# Nanobody replacements against a bacterial YdhG-like domain-containing protein

Target sequence: MAQIKTHASAASVDSFIAAVPDARRRADAESLRTLLEDVSGCAAKMWGPTIIGFGSYHYRYDSGHEGDMAMIGFSPRKANLVLYFPRDFEGADALVAQLGKLKAGKGCLYVNRLSDLDGDRLADFARRSVAHMRATYPTTD

Starting nanobody, numbered sequentially: QVQLQESGGGLVQAGGSLRLSCAVSGITVSALYMYWYRQAPGKQRELVAIISKDGDTDYADSAKGRFTISRDNTKNTVYLQMDNLKPEDTAVYYCNARSNFDRYWGQGTQVTVSS

A model of the two together, with the target as the first chain:
Amino acid sequence: MAQIKTHASAASVDSFIAAVPDARRRADAESLRTLLEDVSGCAAKMWGPTIIGFGSYHYRYDSGHEGDMAMIGFSPRKANLVLYFPRDFEGADALVAQLGKLKAGKGCLYVNRLSDLDGDRLADFARRSVAHMRATYPTTD
Amino acid sequence: QVQLQESGGGLVQAGGSLRLSCAVSGITVSALYMYWYRQAPGKQRELVAIISKDGDTDYADSAKGRFTISRDNTKNTVYLQMDNLKPEDTAVYYCNARSNFDRYWGQGTQVTVSS
Repeated sequence: MAQIKTHASAASVDSFIAAVPDARRRADAESLRTLLEDVSGCAAKMWGPTIIGFGSYHYRYDSGHEGDMAMIGFSPRKANLVLYFPRDFEGADALVAQLGKLKAGKGCLYVNRLSDLDGDRLADFARRSVAHMRATYPTTD
Repeated sequence: QVQLQESGGGLVQAGGSLRLSCAVSGITVSALYMYWYRQAPGKQRELVAIISKDGDTDYADSAKGRFTISRDNTKNTVYLQMDNLKPEDTAVYYCNARSNFDRYWGQGTQVTVSS
């Protein structure tokens, strides 16, 4: 049976961020944590070893697979910041185009530094992403 | 340095109207997303209204059709017009500004709606 858990862990977000070696990445992680706690109303929690997530949503696929995932989150990586912001809502592509310097990947956005983005627009995008998740799935804060 | 000061709160009967003002100094409101939040006793602070730096507005479901956010860039002031007030609108209302990743809060103004 699968050994991977689909819910938030008890591991400390504070300890994880403090352990990020690069000071600029650490500062960006704290800023993004604050932004997402504010936007979502959810406390930050670790999802797996490197993902900081906010809230939880329940999914059930047609295949019968179901589980929980963070509604929105990010990972401070060595090379970049990875943003796990759902963007399958109306107008999302246009909003992403206004955020600044980033690369869109499969299910995520890659950002070198938060200063490469318009923080006001990023906050608004995150708010819309969370609202979309709350409208689409059963959620828990 | 950056200061937000709310005013215009008070006691009003259900069905009545109030206009809240948020005077801002130390930062220019036209360049910012500006927000109104409210917090009732024993409840979490909740978003009420947003005006983007592009002038677009958005509202919580509880406020739609009754409240209007606006700003006056010449006075560097943001407003919340509240119409058809209900007792459940009773709360301390807070003005808030976001400048990139920093947030600035006012001290709040009490709105009390009697039945």

All structures and binding outcomes here are predictions, with no affinity measurements behind them.

## Trial 1: p.Asp54Ser, p.Asp58Tyr, p.Asn100Gly

In CDR2, binder Asp54 and Asp58 form salt bridges with target Arg121 and Arg127, while CDR3 Asn100 hydrogen-bonds to target Gly119 and Asp120. What happens with serine, tyrosine and glycine in their places?

The trio is predicted to destabilize the complex greatly, so the starting design remains the current lead. No reliable pose emerges, plausibly because two target arginines lose their acidic partners.

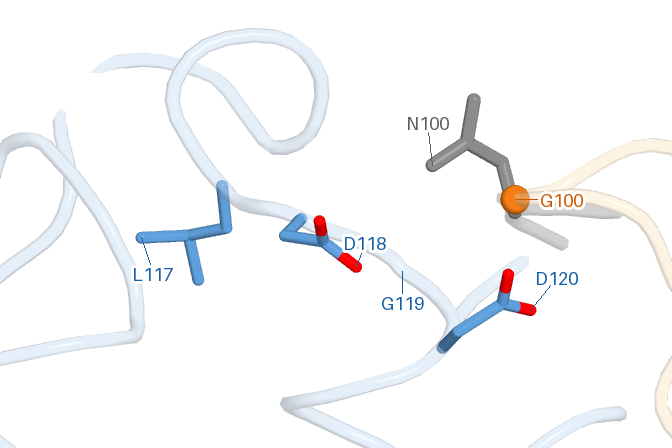
Binder p.Asn100Gly near target Gly119 and Asp120, with the old side chain gray, the new one orange and target residues blue. These views use one predicted model apiece and draw its polar contacts as dashes; the text follows the consensus of the predictions, so the two can differ.

## Trial 2: p.Leu32Arg, p.Asn100Gly, p.Arg103Lys

CDR1 Leu32 grazes target Asp120, Asn100 rests on target Gly119, and CDR3 Arg103 pairs with target Asp38. How do arginine, glycine and lysine compare?

Together they are predicted to stabilize the complex, and this becomes the current lead. Arg32 stays peripheral and Lys103 keeps the salt bridge. Gly100 gives up Gly119 but retains its backbone hydrogen bond to Asp120, and binder Tyr33 gains one. Glycine may let the loop settle more comfortably, though no replacement is isolated.

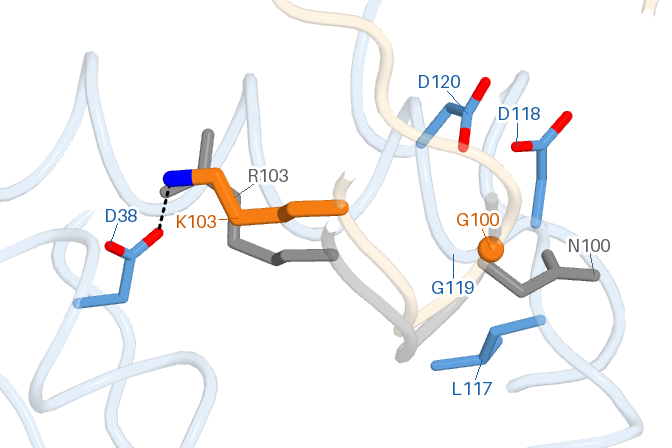
Binder p.Asn100Gly and p.Arg103Lys with target Asp38, Gly119 and Asp120.

## Trial 3: p.Ala31Ile, p.Lys103Arg

CDR1 Ala31 only brushes target Asp120, and Lys103 pairs with target Asp38. What do isoleucine and a return to arginine bring?

A large destabilization of the complex is predicted, and the current lead stays. Both positions keep their contacts, while binder Tyr33 loses its backbone bond to Asp120. So small a contact change hardly explains the drop.

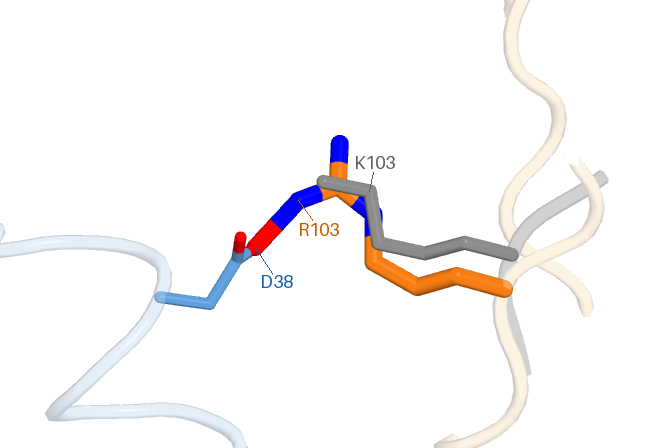
Binder p.Lys103Arg beside target Asp38.

## Trial 4: p.Arg98Tyr, p.Phe101Asn

In CDR3, Arg98 forms a salt bridge with target Asp38, and Phe101 nestles against target Leu35, Leu114, Gly119 and Leu122. How do tyrosine and asparagine fare here?

They are predicted to destabilize the complex severely and are dropped. The nanobody finds no convincing placement. Tyrosine lacks the positive charge, and small, polar asparagine probably covers the leucine patch poorly.

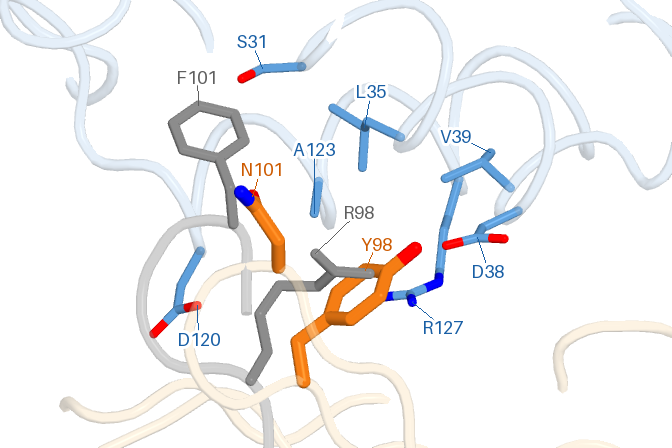
Binder p.Arg98Tyr and p.Phe101Asn near target Leu35, Asp38 and Ala123.

## Trial 5: p.Thr28Ala, p.Arg32Leu

In CDR1, Thr28 has no lasting target contact and Arg32 skims target Asp120. What follows from alanine and a restored leucine?

This pair is predicted to stabilize the complex, giving a new current lead. Neither new residue touches the target steadily. Binder Gly100 gains a backbone-to-backbone hydrogen bond with Asp120, while Tyr33 loses its backbone bond there. The benefit may be indirect, through loop shape.

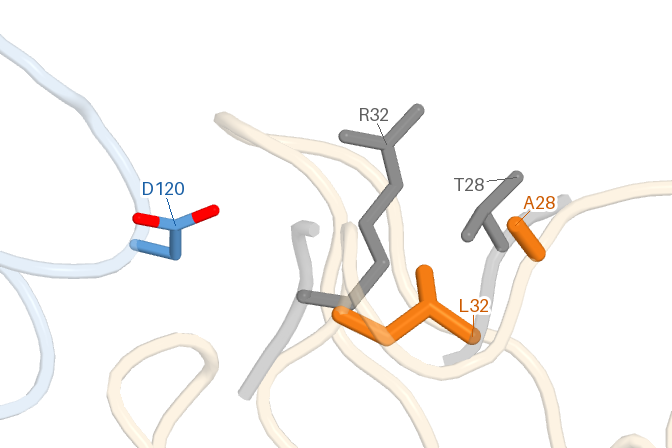
Binder p.Arg32Leu and p.Thr28Ala with target Asp120.

## Trial 6: p.Tyr33Phe, p.Lys53Val

CDR1 Tyr33 lies against target Asp120, Arg121 and Asp124. CDR2 Lys53 forms salt bridges with target Asp118 and Asp120, close to the like-charged Arg121. What is the effect of two nonpolar replacements?

The complex is predicted to be strongly destabilized, leaving the current lead unchanged. No dependable pose results. Losing the salt bridges and a hydroxyl likely outweighs any relief from repulsion.

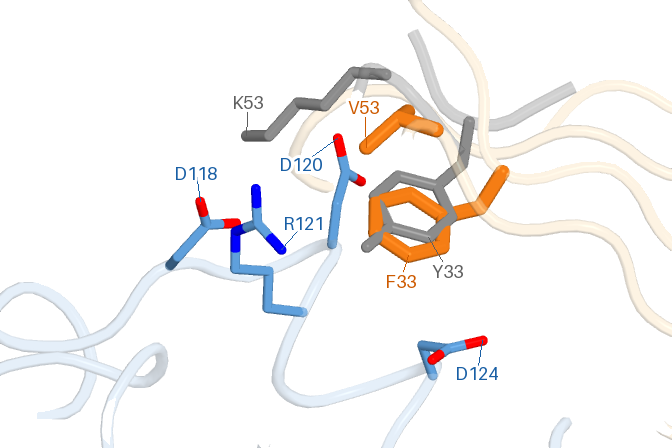
Binder p.Tyr33Phe and p.Lys53Val with target Asp118, Asp120, Arg121 and Asp124.

## Trial 7: p.Ala31Lys, p.Asp54Ser, p.Lys103Arg

Ala31 borders target Asp120, while Asp54 and Lys103 pair with target Arg121 and Asp38. How does this more positive combination perform?

It is predicted to destabilize the complex sharply and is discarded. Its placement is uncertain. Arginine has already shown it can reach Asp38, so the missing Asp54 charge is a plausible cause, though positions 31 and 103 also changed in unfavorable trial 3.

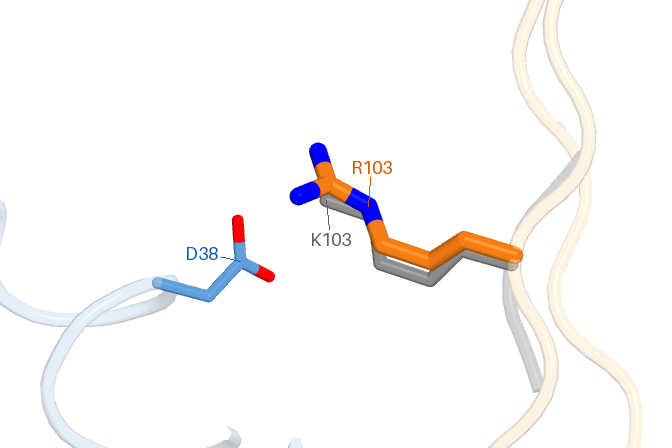
Binder p.Lys103Arg beside target Asp38, overlaid on the earlier pose.

## Trial 8: p.Asp58Ser, p.Arg98Ile

Asp58 now pairs with target Arg127 and Arg128, while Arg98 pairs with target Asp38 and leans on Asp120 and Ala123. What if both become neutral?

The prediction is a greatly destabilized complex, so the current lead holds. The nanobody shifts: Ser58 only grazes Arg128, and Ile98 meets Ala123 and Arg127. Binder Tyr35 and Tyr37 gain hydrogen bonds to target Asp124 and Arg127, respectively, but binder Ile50 leaves Arg127 and Lys53 loses target Asp118. The new bonds apparently cannot repay the lost salt bridges.

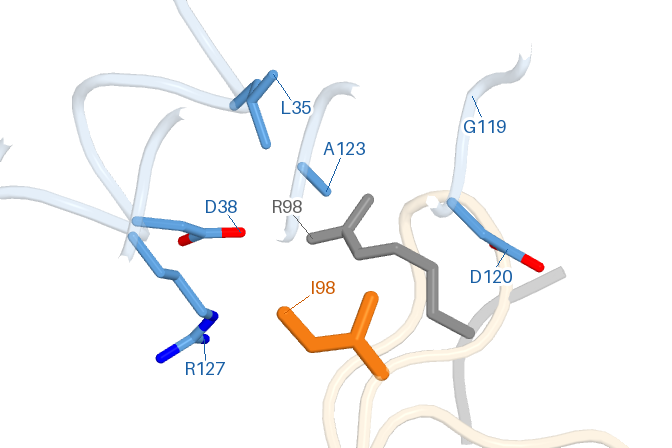
Binder p.Arg98Ile with target Asp38, Ala123 and Arg127.

## Trial 9: p.Asp54Glu, p.Asp58Ile, p.Ser99Arg

Asp54 and Asp58 engage the target's arginines, and CDR3 Ser99 sits at the edge of target Asp120. What do glutamate, isoleucine and arginine do?

These replacements are predicted to destabilize the complex heavily and are not kept. No clear pose forms. Glutamate preserves its charge, but isoleucine cannot pair with target Arg127 or Arg128, and Arg99 may crowd the loop.

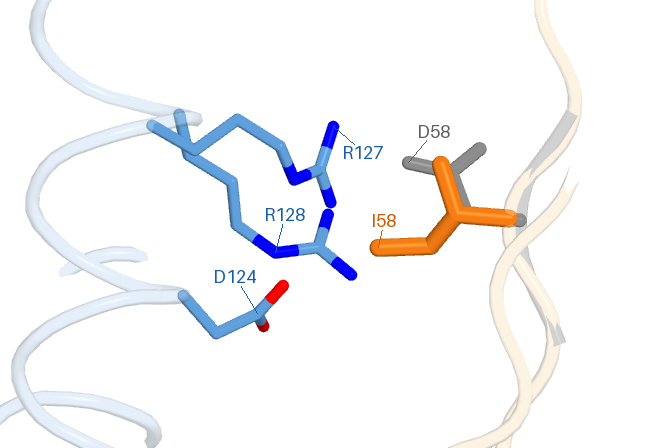
Binder p.Asp58Ile near target Arg127 and Arg128, overlaid on the earlier pose.

## Trial 10: p.Ile50Leu, p.Asp54Tyr

CDR2 Ile50 rests against target Arg127, and Asp54 pairs with target Arg121. How are leucine and tyrosine received?

Strong destabilization of the complex is predicted, and the current lead stands. The binding position is unresolved. Removing the acid seems the likelier cause, although leucine's different branching could matter.

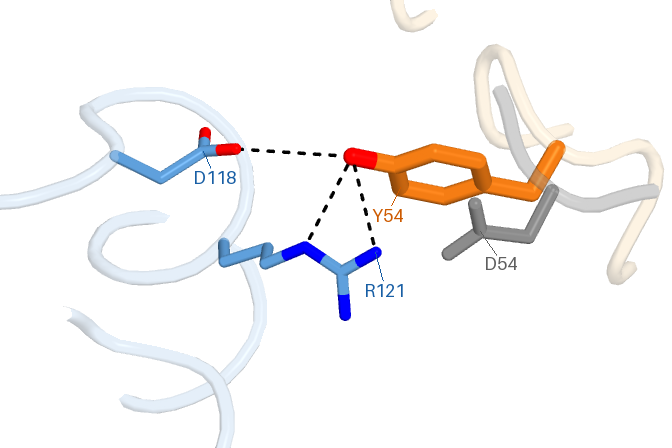
Binder p.Asp54Tyr near target Asp118 and Arg121.

## Trial 11: p.Ile50Trp, p.Ser99His

Ile50 contacts target Arg127, and Ser99 lightly touches target Asp120. What comes of putting rings at both sites?

The pair is predicted to destabilize the complex substantially and is set aside. Trp50 merely skims target Asp124 and Arg128, and His99 stays marginal. Binder Asp58 loses its Arg127 salt bridge, Lys53 its packing against target Arg121, and Gly100 a backbone bond to Asp120. The added bulk may push the surfaces apart.

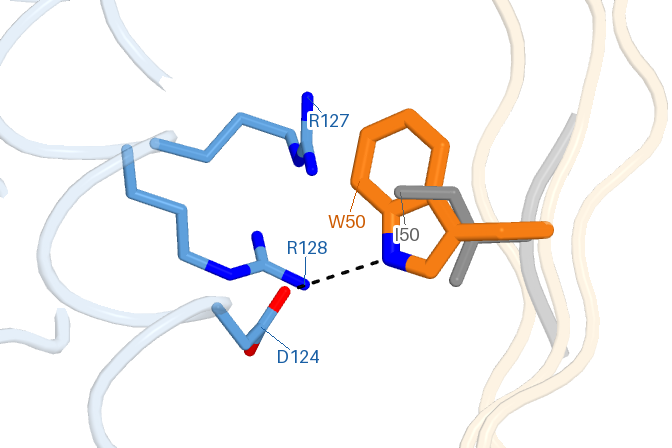
Binder p.Ile50Trp with target Asp124, Arg127 and Arg128.

## Trial 12: p.Asp58Gln, p.Gly100Arg

Asp58 pairs with target Arg127 and Arg128, and Gly100 bonds through its backbone to target Asp120. How do glutamine and arginine behave?

A far less stable complex is predicted, so neither is carried forward. The model yields no trustworthy pose. Glutamine lacks the charge, and arginine may be too large where the backbones meet.

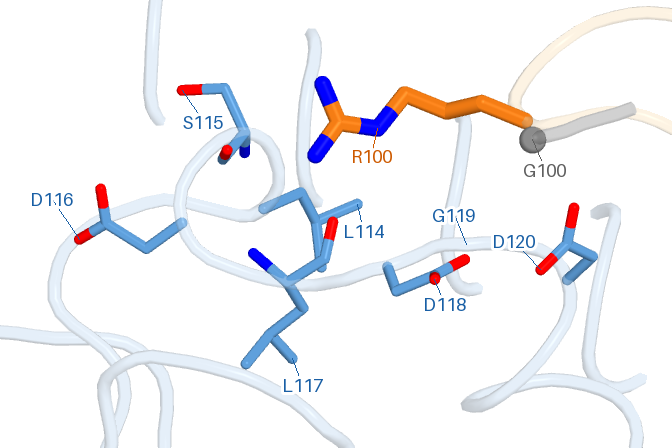
Binder p.Gly100Arg near target Asp118, Gly119 and Asp120, overlaid on the earlier pose.

## Trial 13: p.Gly100Pro, p.Phe101Leu

Gly100 hydrogen-bonds to target Asp120, and Phe101 covers the target's leucine patch. What changes with proline and leucine?

They are predicted to destabilize the complex greatly, and the current lead remains. No settled pose appears. Proline restricts the backbone and has no amide hydrogen to donate, while leucine may underfill the patch.

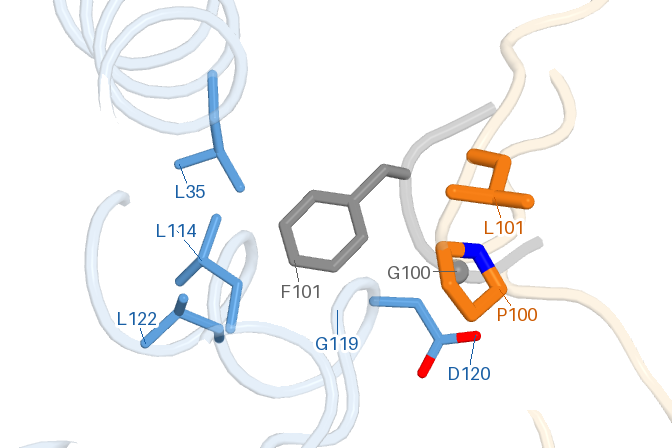
Binder p.Phe101Leu and p.Gly100Pro near target Leu35, Leu114, Asp120 and Leu122, overlaid on the earlier pose.

## Trial 14: p.Ala31Ser, p.Tyr33Asn, p.Ile50Lys

Ala31 brushes target Asp120, Tyr33 spans target Asp120, Arg121 and Asp124, and Ile50 meets target Arg127. What results from serine, asparagine and lysine?

The set is predicted to destabilize the complex severely and is dropped. Docking is uncertain. Asparagine lacks the ring's broad surface, and lysine probably repels Arg127.

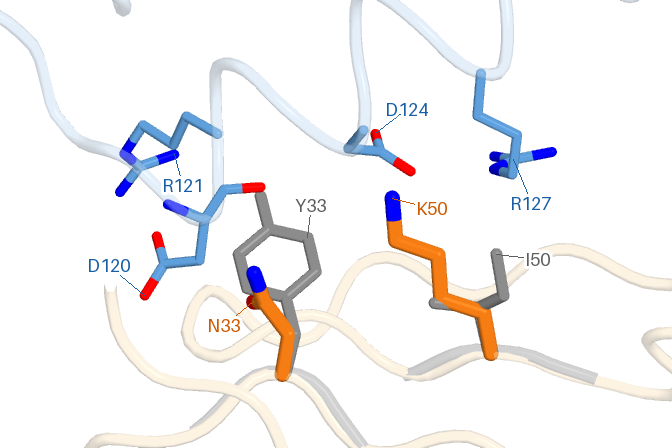
Binder p.Tyr33Asn and p.Ile50Lys near target Asp120, Asp124 and Arg127, overlaid on the earlier pose.

## Trial 15: p.Ala31Val, p.Ser99Asp, p.Gly100Ser

Ala31 and Ser99 lie at the fringe of target Asp120, which bonds to the Gly100 backbone. How do valine, aspartate and serine compare?

Predicted destabilization of the complex is large, and the current lead is retained. No credible pose is found. Asp99 may repel Asp120, and serine may restrict the turn.

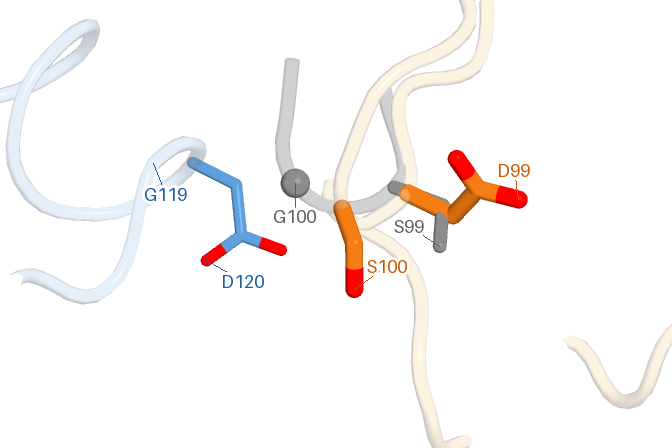
Binder p.Gly100Ser and p.Ser99Asp near target Gly119 and Asp120, overlaid on the earlier pose.

## Trial 16: p.Ile50Asp, p.Asp58Glu

Ile50 lies against target Arg127, and Asp58 pairs with target Arg127 and Arg128. What happens with aspartate and glutamate?

This combination is predicted to destabilize the complex strongly and is not adopted. The pose is unresolved. Asp50 may sacrifice packing and repel target Asp124, or glutamate's extra length may spoil the salt bridges.

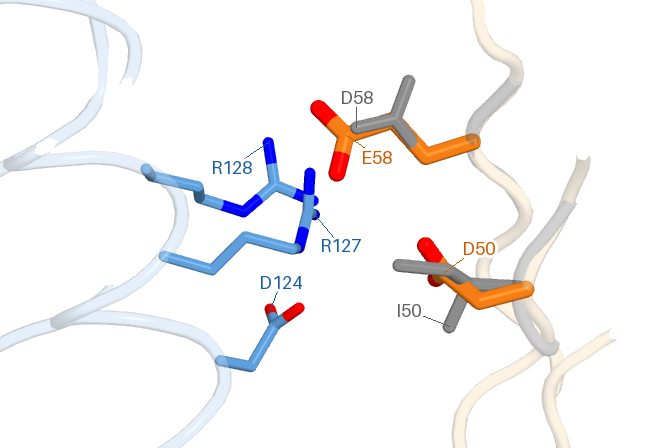
Binder p.Asp58Glu and p.Ile50Asp near target Asp124, Arg127 and Arg128, overlaid on the earlier pose.

## The resulting design

The best design comes from trial 5 and carries p.Thr28Ala, p.Asn100Gly and p.Arg103Lys. It is predicted to form a much more stable complex than the starting nanobody, with a confidently modelled interface.

Final sequence: QVQLQESGGGLVQAGGSLRLSCAVSGIAVSALYMYWYRQAPGKQRELVAIISKDGDTDYADSAKGRFTISRDNTKNTVYLQMDNLKPEDTAVYYCNARSGFDKYWGQGTQVTVSS

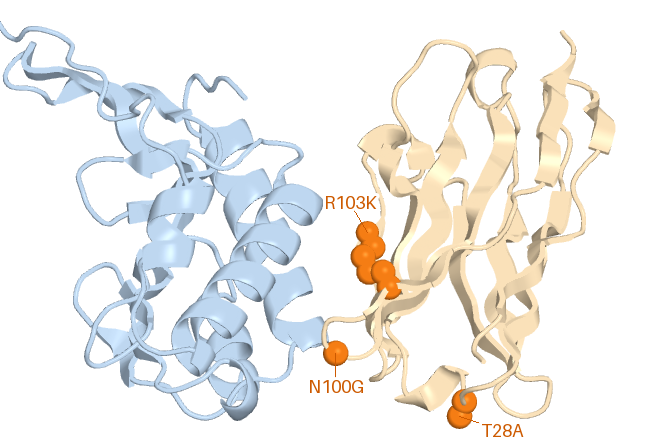
The final complex, with the target pale blue, the binder pale orange and side chains that differ from the start as orange spheres.

## What this target wants

The predictions favor matched charges across a mostly helical site. Binder Asp54 and Asp58 meet target Arg121, Arg127 and Arg128. Binder Lys53 meets target Asp118 and Asp120, and binder Arg98 and Lys103 meet target Asp38.

They also favor an aromatic Phe101 on the target's leucine patch, Tyr33 across target Asp120 to Asp124, a compact nonpolar Ile50 against target Arg127, and Gly100 where the backbones meet.

Avoid neutralizing the charged binder positions, shrinking the aromatic side chains, enlarging positions 31, 99 or 100, or putting bulk or charge at 50. Every trial combines replacements, so each single-position preference remains an inference.